User: How does an antibody grip a site where greasy side chains lie among charged ones, spread over loops and helices? The target is a metal-sulfur cluster assembly factor from Chloroflexota, and the binder is an Fv.

Target: MDENQGATTFQGGGTAMTRQAADQNSLREAILARLATVIDPETGVNVVRMRLIEELTVDEKGMASYKFHPSSPLCPMAVSLALSIRQTVAEVEGVTGQEIEVVGYIKADELNNILREVVE

Starting binder: VH: QVQLVQSGAEVKKPGASVKVSCKAFGYTFTDSNIHWVRQAPGQGLEWVGWINPDIGLTNYAQKFQGRVTMTRDTSISTAYMELSRLRSDDTAVYYCARQSYDYPLLAIWGQGTMVTVSS VL: DIQMTQSPSSVSASVGDRVTIACRASESIYFDLNWYQQRPGKAPQLLIYAADELQSGVPSRFSGSGSGTDFTLTINSLQPEDFATYYCQQSFSMHLTFGGGTKLEIK

The predicted pose of the binder on its target:
């Protein structure tokens, strides 16, 4: 779904819908800006530039959904990075919840279980 | 074959410096961090730090901060660890070990370099 | 730094015995725990990573278990080549730390 195209949908309350779509785009960009401060300690490059965050979407209620794809199936820092990413997204003002899916990792099931635990 | 080959044994006096080399074979040197781990005679393993050979980024154990410098020369696929202001309790075997996204952490180790610090 | 405590510091055992070695972290390291074997005069060799994953070429008599703060290395049916020193090591933090080691000696 193209975020830019969703910003102009009109259903009889166009100003309110335009504001909500702009708020979703603004929140998505705020999440990416904050994630750009999360550095992979092994490369010195942030997780956004490394493309470790895939399919990031934000709904009208502020729920973020995304995949975490470590650069290798055997990434030794995957747990600590995933926890840092989750914490960073949770700290963005306007985020009301998040769904994270770890993919392409040897311990993906275990890490997904860790990340599903209630934190806040 | 993936391997790490280290420089030979060193004998140094207290207050001197030592520089140990670790040459990489069989993989793209800049793809993996190099860790340094030491072991005093009859003692356990002690992590010294790591270097990212692509960008030269380093991370040192607090105990060695200010005395250790890790560098590399990518043109010859070689990492270096220099320890200054040597003391007798720096006598140890110094290992380099490869960290890689393609392998489990510290799966490939060099043969070790004995550094003896004595009067 | 995360402190890693191994017990026992040494153990005497016979060929064919089952041995367990414990490792405790000072805070949760989840499953980021590795085990190494070191034979006298040799570099350490990785046995187990991610708490329970056997490194390629390691015999199936070795196994790892645990998560969080408490971990165990088990050797079923000891062989003569297994008499060595064993180290745990956490990789959750970039400041890696090793346990103090467990020396496995022939009885």
């Amino acid at each position: 779904m193209d975020e830019n195209q969703g910003a102009t949908t009109f259903q009889g309350g166009g100003t309110a819908m335009t504001r909500q779509a702009a708020d979703q785009n603004s929140l998505r960009e705020a999440i990416l800006a904050r994630l750009a401060t999360v550095i992979d300690p092994e490369t010195g490059v942030n997780v956004v530039r490394m493309r470790l965050i895939e399919e990031l979407t934000v709904d009208e209620k502020g729920m973020a959904s995304y995949k975490f794809h470590p650069s290798s199936p055997l990434c030794p820092m995957a747990v600590s990075l995933a926890l840092s990413i989750r914490q960073t997204v949770a700290e963005v003002e306007g985020v009301t919840g998040q769904e994270i899916e770890v993919v392409g990792y040897i311990k993906a099931d275990e890490l997904n279980n860790i990340l599903r635990e209630v934190v806040e | 074959q993936v391997q790490l080959v280290q420089s030979g044994a060193e004998v140094k006096k207290p207050g001197a410096s030592v520089k140990v080399s670790c040459k990489a074979f069989g993989y793209t040197f800049t793809d993996s961090n190099i860790h340094w781990v030491r072991q005093a005679p009859g003692q356990g393993l002690e992590w010294v730090g790591w270097i990212n050979p692509d960008i030269g980024l380093t991370n040192y154990a607090q105990k060695f901060q200010g005395r250790v410098t890790m560098t590399r020369d990518t043109s010859i696929s070689t990492a270096y660890m220099e320890l200054s202001r040597l003391r007798s309790d720096d006598t140890a075997v110094y290992y380099c070990a490869r960290q890689s996204y393609d392998y489990p952490l510290l799966a490939i180790w060099g043969q070790g370099t004995m550094v003896t610090v004595s009067s | 730094d995360i402190q890693m405590t191994q017990s026992p510091s040494s153990v005497s055992a016979s060929v064919g015995d089952r041995v367990t070695i414990a490792c405790r972290a000072s805070e949760s390291i989840y499953f980021d725990l590795n085990w190494y074997q070191q034979r006298p005069g040799k570099a350490p060799q990785l046995l187990i990573y991610a708490a329970d994953e056997l490194q390629s070429g390691v015999p199936s008599r070795f196994s790892g278990s645990g998560s969080g703060t408490d971990f165990t290395l088990t050797i079923n049916s000891l062989q003569p080549e297994d008499f060595a020193t064993y180290y745990c090591q956490q990789s959750f933090s970039m400041h890696l730390t090793f346990g103090g080691g467990t020396k496995l000696e022939i009885k």

Model: It has to cover nonpolar surface without stranding charges away from water. Every structure here, and every verdict on whether a swap helps or harms binding, is computed rather than measured. HC and LC mark the binder's heavy and light chains; unmarked residues are the target's. Numbering is sequential along each chain, and the baseline is the best design so far.

User: After HC Leu106→Gly, does the binder attach better?

Model: Yes, it is predicted to attach better, and this becomes the baseline. Neither residue at this CDR-H3 position keeps steady contact with the target, and HC Gln99 loses its hydrogen bond to Glu42. Glycine may let the loop settle differently, but the contacts don't explain the gain.

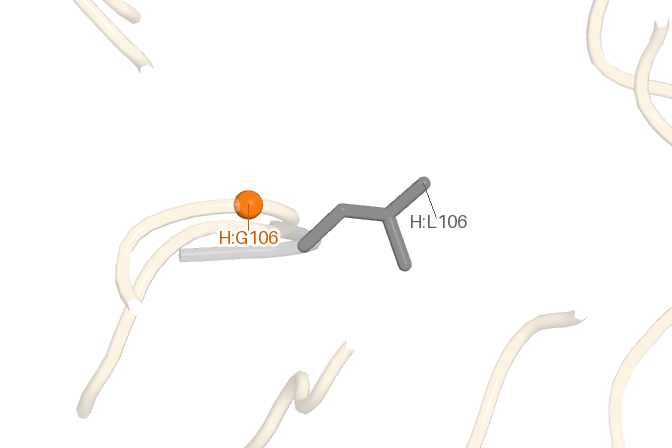
HC Leu106→Gly, old residue gray and new orange, with no target residue (blue in close-ups) near enough to draw. In every panel, a dashed line is a polar contact in that particular model; only those that persist from model to model count as bonds in the text.

User: Do HC Tyr103→Ile and LC Phe31→Asp make the binder less effective?

Model: Yes, far less effective in the prediction, so the baseline stays. HC Tyr103 only grazes Leu74, whereas LC Phe31, in CDR-L1, nestles among Val79, Tyr105, Lys107, Glu110, Leu111 and Ile114. The variant cannot be placed reliably, but a carboxylate in that largely nonpolar pocket is the likelier culprit.

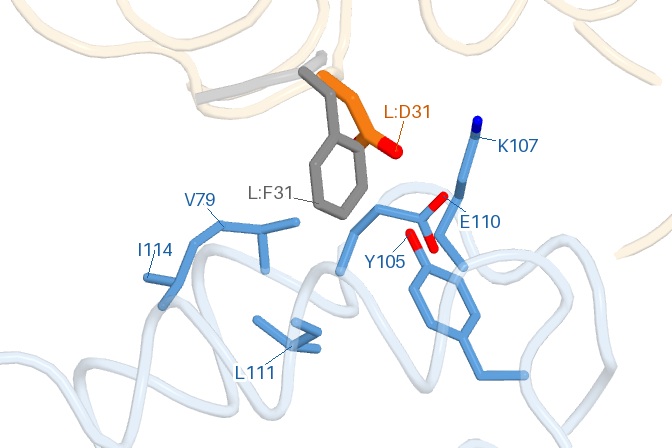
LC Phe31→Asp, overlaid on the baseline pose, with Val79, Tyr105, Leu111 and Ile114.

User: Would HC Asn52→Asp with LC Tyr49→Asp be a step backward?

Model: Yes, predicted binding worsens sharply, and both are dropped. In the baseline, HC Asn52 in CDR-H2 hydrogen-bonds to the Glu42 backbone, and the framework residue LC Tyr49 rests on Leu74. No dependable pose emerges for the variant. Aspartate offers neither an amide donor nor a ring, so either loss could matter.

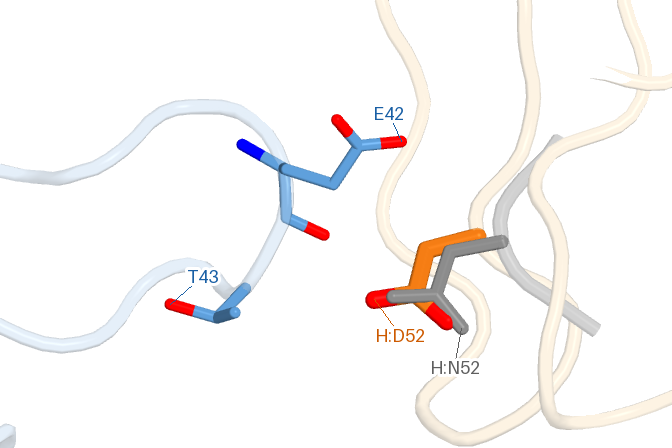
HC Asn52→Asp beside Glu42 and Thr43.

User: What would you expect from HC Tyr101→His plus LC Met94→Trp?

Model: Expect roughly unchanged binding, so the baseline holds. In CDR-H3, histidine gives up tyrosine's packing against Ser71, Ser72 and Pro76, but adds a hydrogen bond to Ser71 and keeps the backbone bond to Ser72. In CDR-L3, tryptophan leans on Pro41 as methionine does.

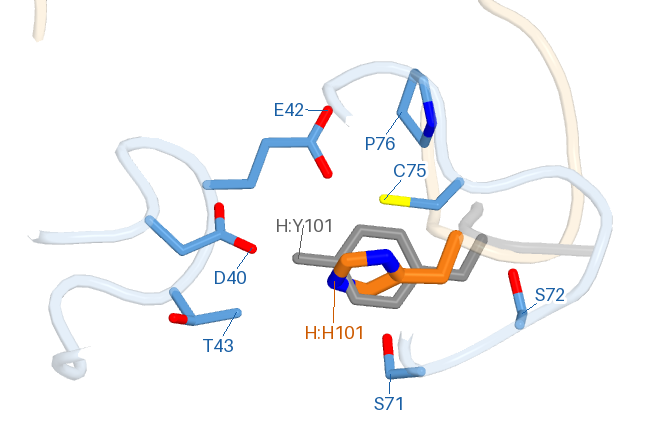
HC Tyr101→His with Ser71, Ser72 and Pro76.

User: Would a variant with HC Tyr101→Lys and LC Asp52→Gln be preferred over the baseline?

Model: No, neither is predicted to bind better, so the baseline stays. Lysine retains the backbone bond and packing at Ser72. In CDR-L2, glutamine forfeits the salt bridge to Lys107, and LC Glu53 slips off Ile106. The backbone bond needs no particular side chain, which may explain the tolerance at HC position 101.

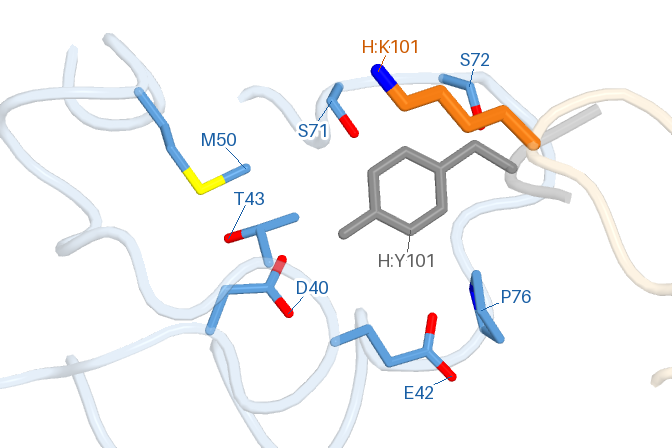
HC Tyr101→Lys with Glu42, Ser71, Ser72 and Pro76.

User: What is your best estimate for HC Tyr103→Glu with LC Ser91→Thr: stronger, weaker or preserved binding?

Model: Stronger, by this computed estimate, and both join the baseline. Before and after, the CDR-H3 residue only brushes Leu74 and the CDR-L3 residue only brushes Pro76. LC Asp32 also loses its packing against Val79. These contacts don't account for the gain, and neither swap can be credited alone.

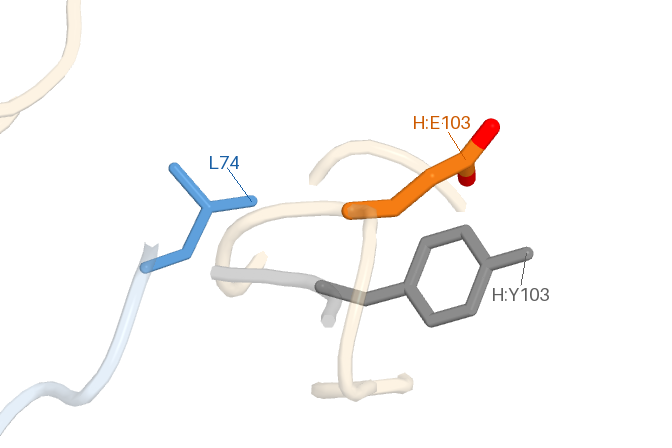
HC Tyr103→Glu near Leu74.

User: With HC Ile55→Asp and LC Phe92→Ser, does the binder attach better than before?

Model: No, it is predicted to attach less well, so neither is kept. HC Ile55 in CDR-H2 lies against Thr43, which aspartate hardly reaches. LC Phe92 in CDR-L3 covers Val79 and Ser80, while serine merely skims Met77. Both swaps remove nonpolar contact, a plausible reason for the decline.

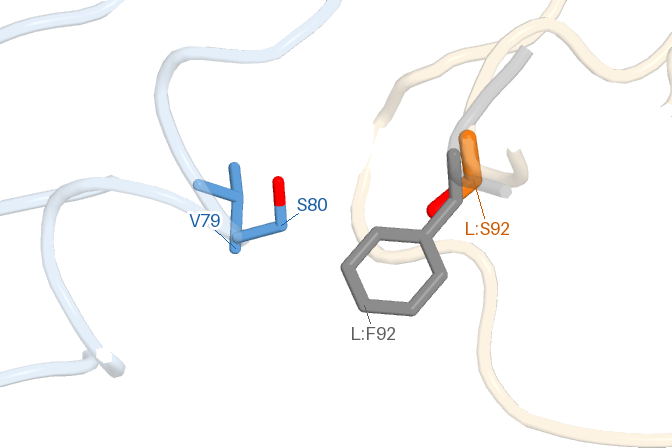
LC Phe92→Ser beside Val79 and Ser80.

User: Do HC Trp50→Arg and HC Gln99→Arg render the binder less effective?

Model: No, it is modelled as about equally effective, and the baseline stands. HC Arg50 keeps tryptophan's contact with Glu42 and hydrogen-bonds to the Pro41 and Glu42 backbone. HC Arg99 stays against Pro76 and adds a salt bridge to Glu42, which HC Asn33 and LC Met94 now also engage. The cost of stripping water from two arginines may cancel these gains.

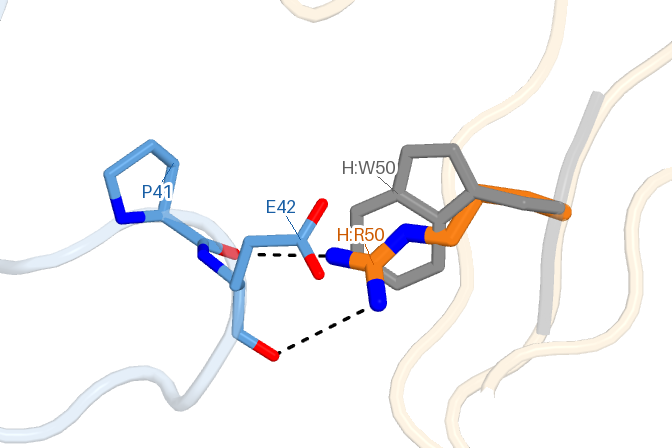
HC Trp50→Arg beside Pro41 and Glu42.

User: Would HC Asn33→Ile with LC Met94→Thr set the binder back?

Model: No, it is a predicted step forward, and both enter the baseline. In CDR-H1, isoleucine presses against Glu42, which asparagine scarcely meets, and HC Gln99 regains its hydrogen bond to that residue. Threonine preserves the Pro41 contact. A snugger fit around glutamate, whose stem is nonpolar, may help, though the swaps aren't tested separately.

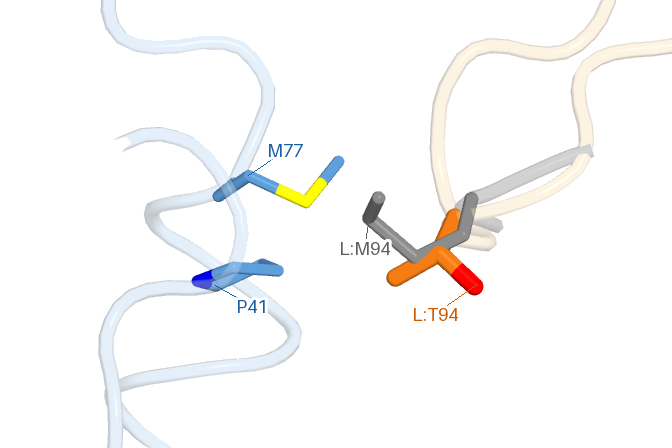
LC Met94→Thr with Pro41 and Met77.

User: What should I expect from HC Asp102→Ser?

Model: Expect much the same binding, with no change of baseline. Both side chains at this CDR-H3 position only graze Leu74, so the charge seems to matter little here.

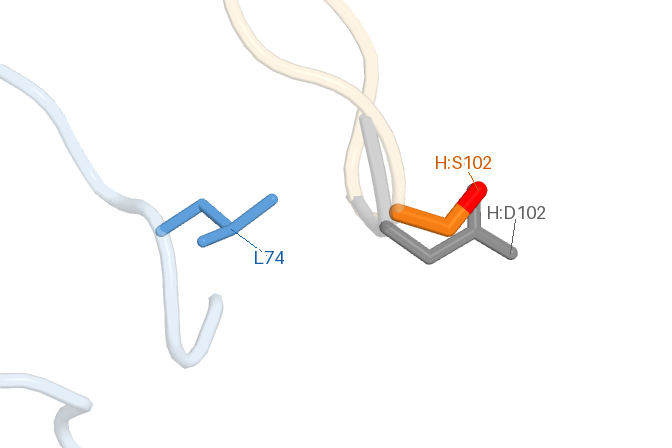
HC Asp102→Ser near Leu74.

User: Would HC Gln99→Asn with LC Phe31→Lys be preferred for engaging the target?

Model: No, the baseline is predicted to bind far better and stays. The shorter asparagine loses the Glu42 hydrogen bond and most contact with Pro76. Lysine still lies against Lys107 and Glu110, but abandons Val79, Tyr105, Leu111 and Ile114 and brings a positive charge close to Lys107. Lost packing and repulsion probably compound the heavy-chain loss.

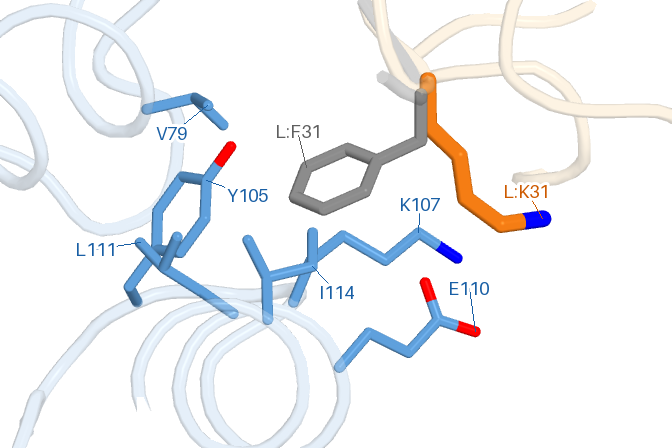
LC Phe31→Lys among Val79, Tyr105, Lys107, Glu110, Leu111 and Ile114.

User: By your estimate, do HC Ile33→Trp and LC Tyr30→Thr strengthen, weaken or preserve binding?

Model: They weaken predicted binding greatly, and both are dropped. Tryptophan keeps contact with Glu42 and bonds to its backbone, but HC Ile55 comes off Thr43, and HC Leu57 off both Glu42 and Thr43. In CDR-L1, threonine holds Val79 and Ile114 but loses tyrosine's reach to Leu83. Crowding on one side and thinner cover on the other may both contribute.

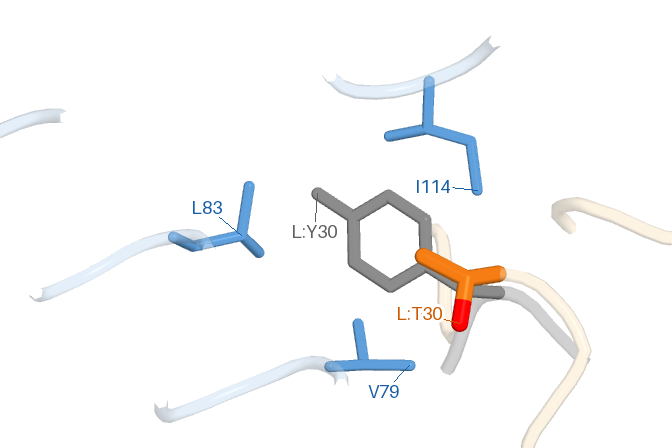
LC Tyr30→Thr with Val79, Leu83 and Ile114.

User: Does the binder attach better after LC Asp32→Asn?

Model: No, it is predicted to attach about as before, so the baseline remains. Aspartate in CDR-L1 rests on Val79; asparagine only brushes Val79 and Pro76, and LC Phe31 loses touch with Leu111. The similarly sized amide seems tolerated despite these shifts.

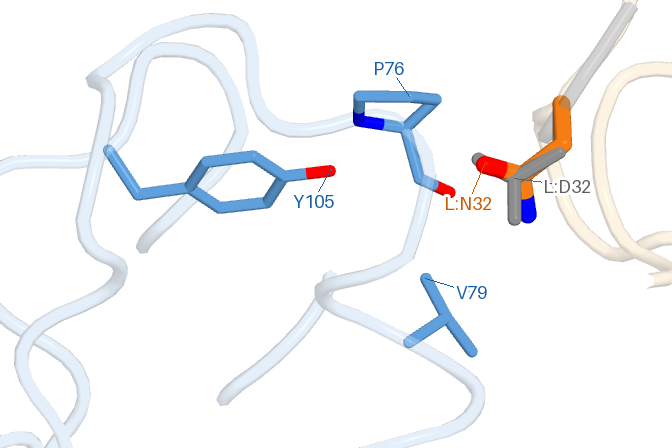
LC Asp32→Asn with Pro76, Val79 and Tyr105.

User: Is the binder less effective with HC Tyr101→Trp and LC Phe92→Pro?

Model: Yes, less effective as modelled, and neither is kept. Tryptophan retains the Ser72 backbone bond and Pro73 contact but stops packing against Ser71 and Ser72, while HC Gln99 leaves Pro76. Proline surrenders Val79, Ser80 and Leu83 and hardly meets Pro76. Both steps that remove LC Phe92 fare worse, which implicates its ring without isolating it.

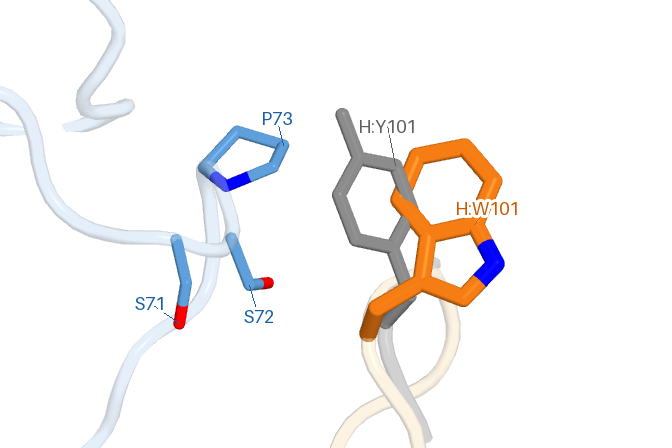
HC Tyr101→Trp beside Ser71, Ser72 and Pro73.

User: Would LC Asp52→Glu be a step backward?

Model: No, the prediction is more like standing still, and the baseline holds. Glutamate preserves the salt bridge to Lys107. Its longer side chain also comes near the like-charged Glu110, at no evident net cost.

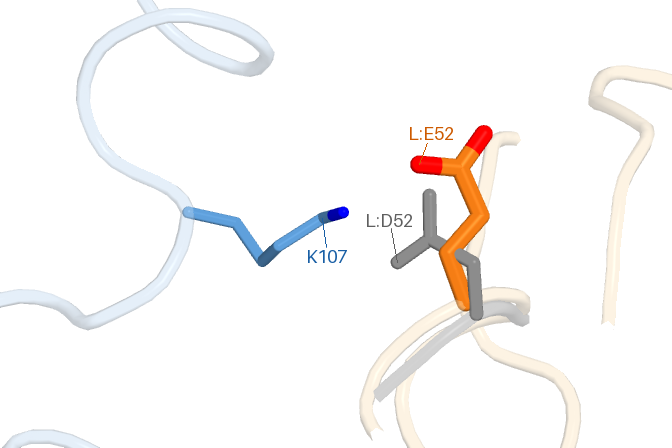
LC Asp52→Glu beside Lys107.

User: What would you expect if HC Asn52→Tyr and LC Phe31→His were applied?

Model: Expect much weaker binding, so the baseline stays. The swaps replace the amide that bonds to the Glu42 backbone and the ring seated among Val79, Leu111 and Ile114. The variant's pose is too uncertain to read, but tyrosine may be too bulky for the first role and histidine too polar for the second.

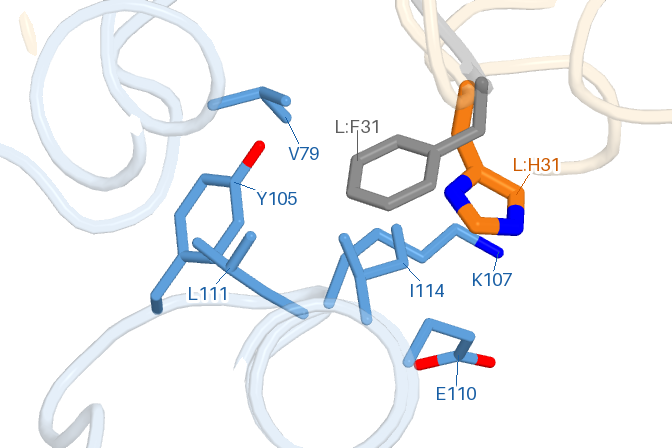
LC Phe31→His, overlaid on the baseline pose, with Val79, Tyr105, Leu111 and Ile114.

User: Would the HC Ile55→Gln variant be preferred over the baseline?

Model: No, neither is predicted to bind better, so isoleucine stays. Glutamine keeps the packing against Thr43 and adds a hydrogen bond to its backbone, which perhaps only replaces one with water.

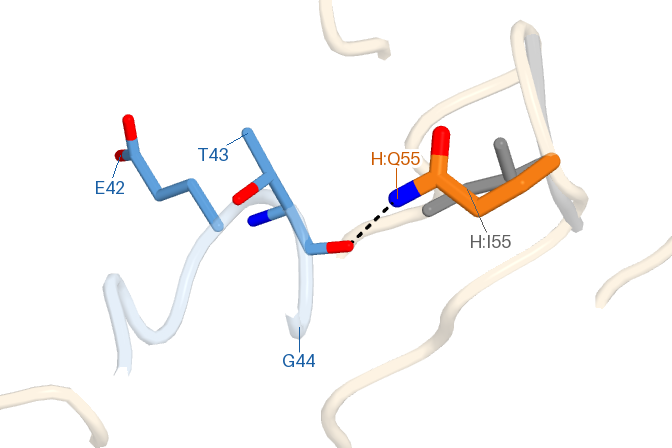
HC Ile55→Gln with Glu42, Thr43 and Gly44.

User: Which design comes out best overall?

Model: The one carrying HC Asn33→Ile, HC Tyr103→Glu, HC Leu106→Gly, LC Ser91→Thr and LC Met94→Thr. It is predicted to bind far better than the start, with a confidently modelled interface.

Its sequence: VH: QVQLVQSGAEVKKPGASVKVSCKAFGYTFTDSIIHWVRQAPGQGLEWVGWINPDIGLTNYAQKFQGRVTMTRDTSISTAYMELSRLRSDDTAVYYCARQSYDEPLGAIWGQGTMVTVSS VL: DIQMTQSPSSVSASVGDRVTIACRASESIYFDLNWYQQRPGKAPQLLIYAADELQSGVPSRFSGSGSGTDFTLTINSLQPEDFATYYCQQTFSTHLTFGGGTKLEIK

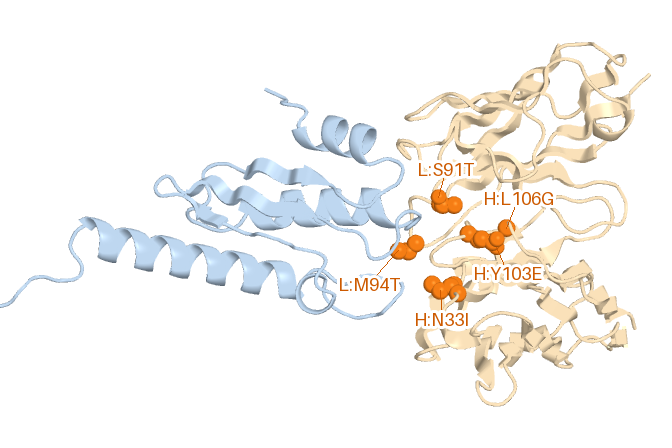
The whole final complex, target pale blue and binder pale orange, with side chains that differ from the start as orange spheres.

User: So what does this target want from a binder?

Model: The predictions favor aromatic cover for its nonpolar helical patch: LC Phe31 among Val79, Leu111 and Ile114, with LC Tyr30 and LC Phe92 over Val79 and Leu83. Every variant replacing one of these rings fares worse, though each carries a second swap.

Around Glu42 and Thr43, they favor moderately sized nonpolar side chains, HC Ile33, HC Ile55 and HC Leu57, alongside hydrogen-bonding amides at HC Asn52 and HC Gln99. HC position 101 keeps its backbone bond to Ser72 with varied side chains. LC Asp52 and LC Glu53 pair with Lys107, although the first bridge appears dispensable.

The predictions argue against charged or polar replacements for LC Phe31 and, less certainly, against bulky rings at HC positions 33 and 52. Extra hydrogen bonds and salt bridges do not reliably improve modelled binding, while a residue with no steady target contact, such as HC Gly106, can.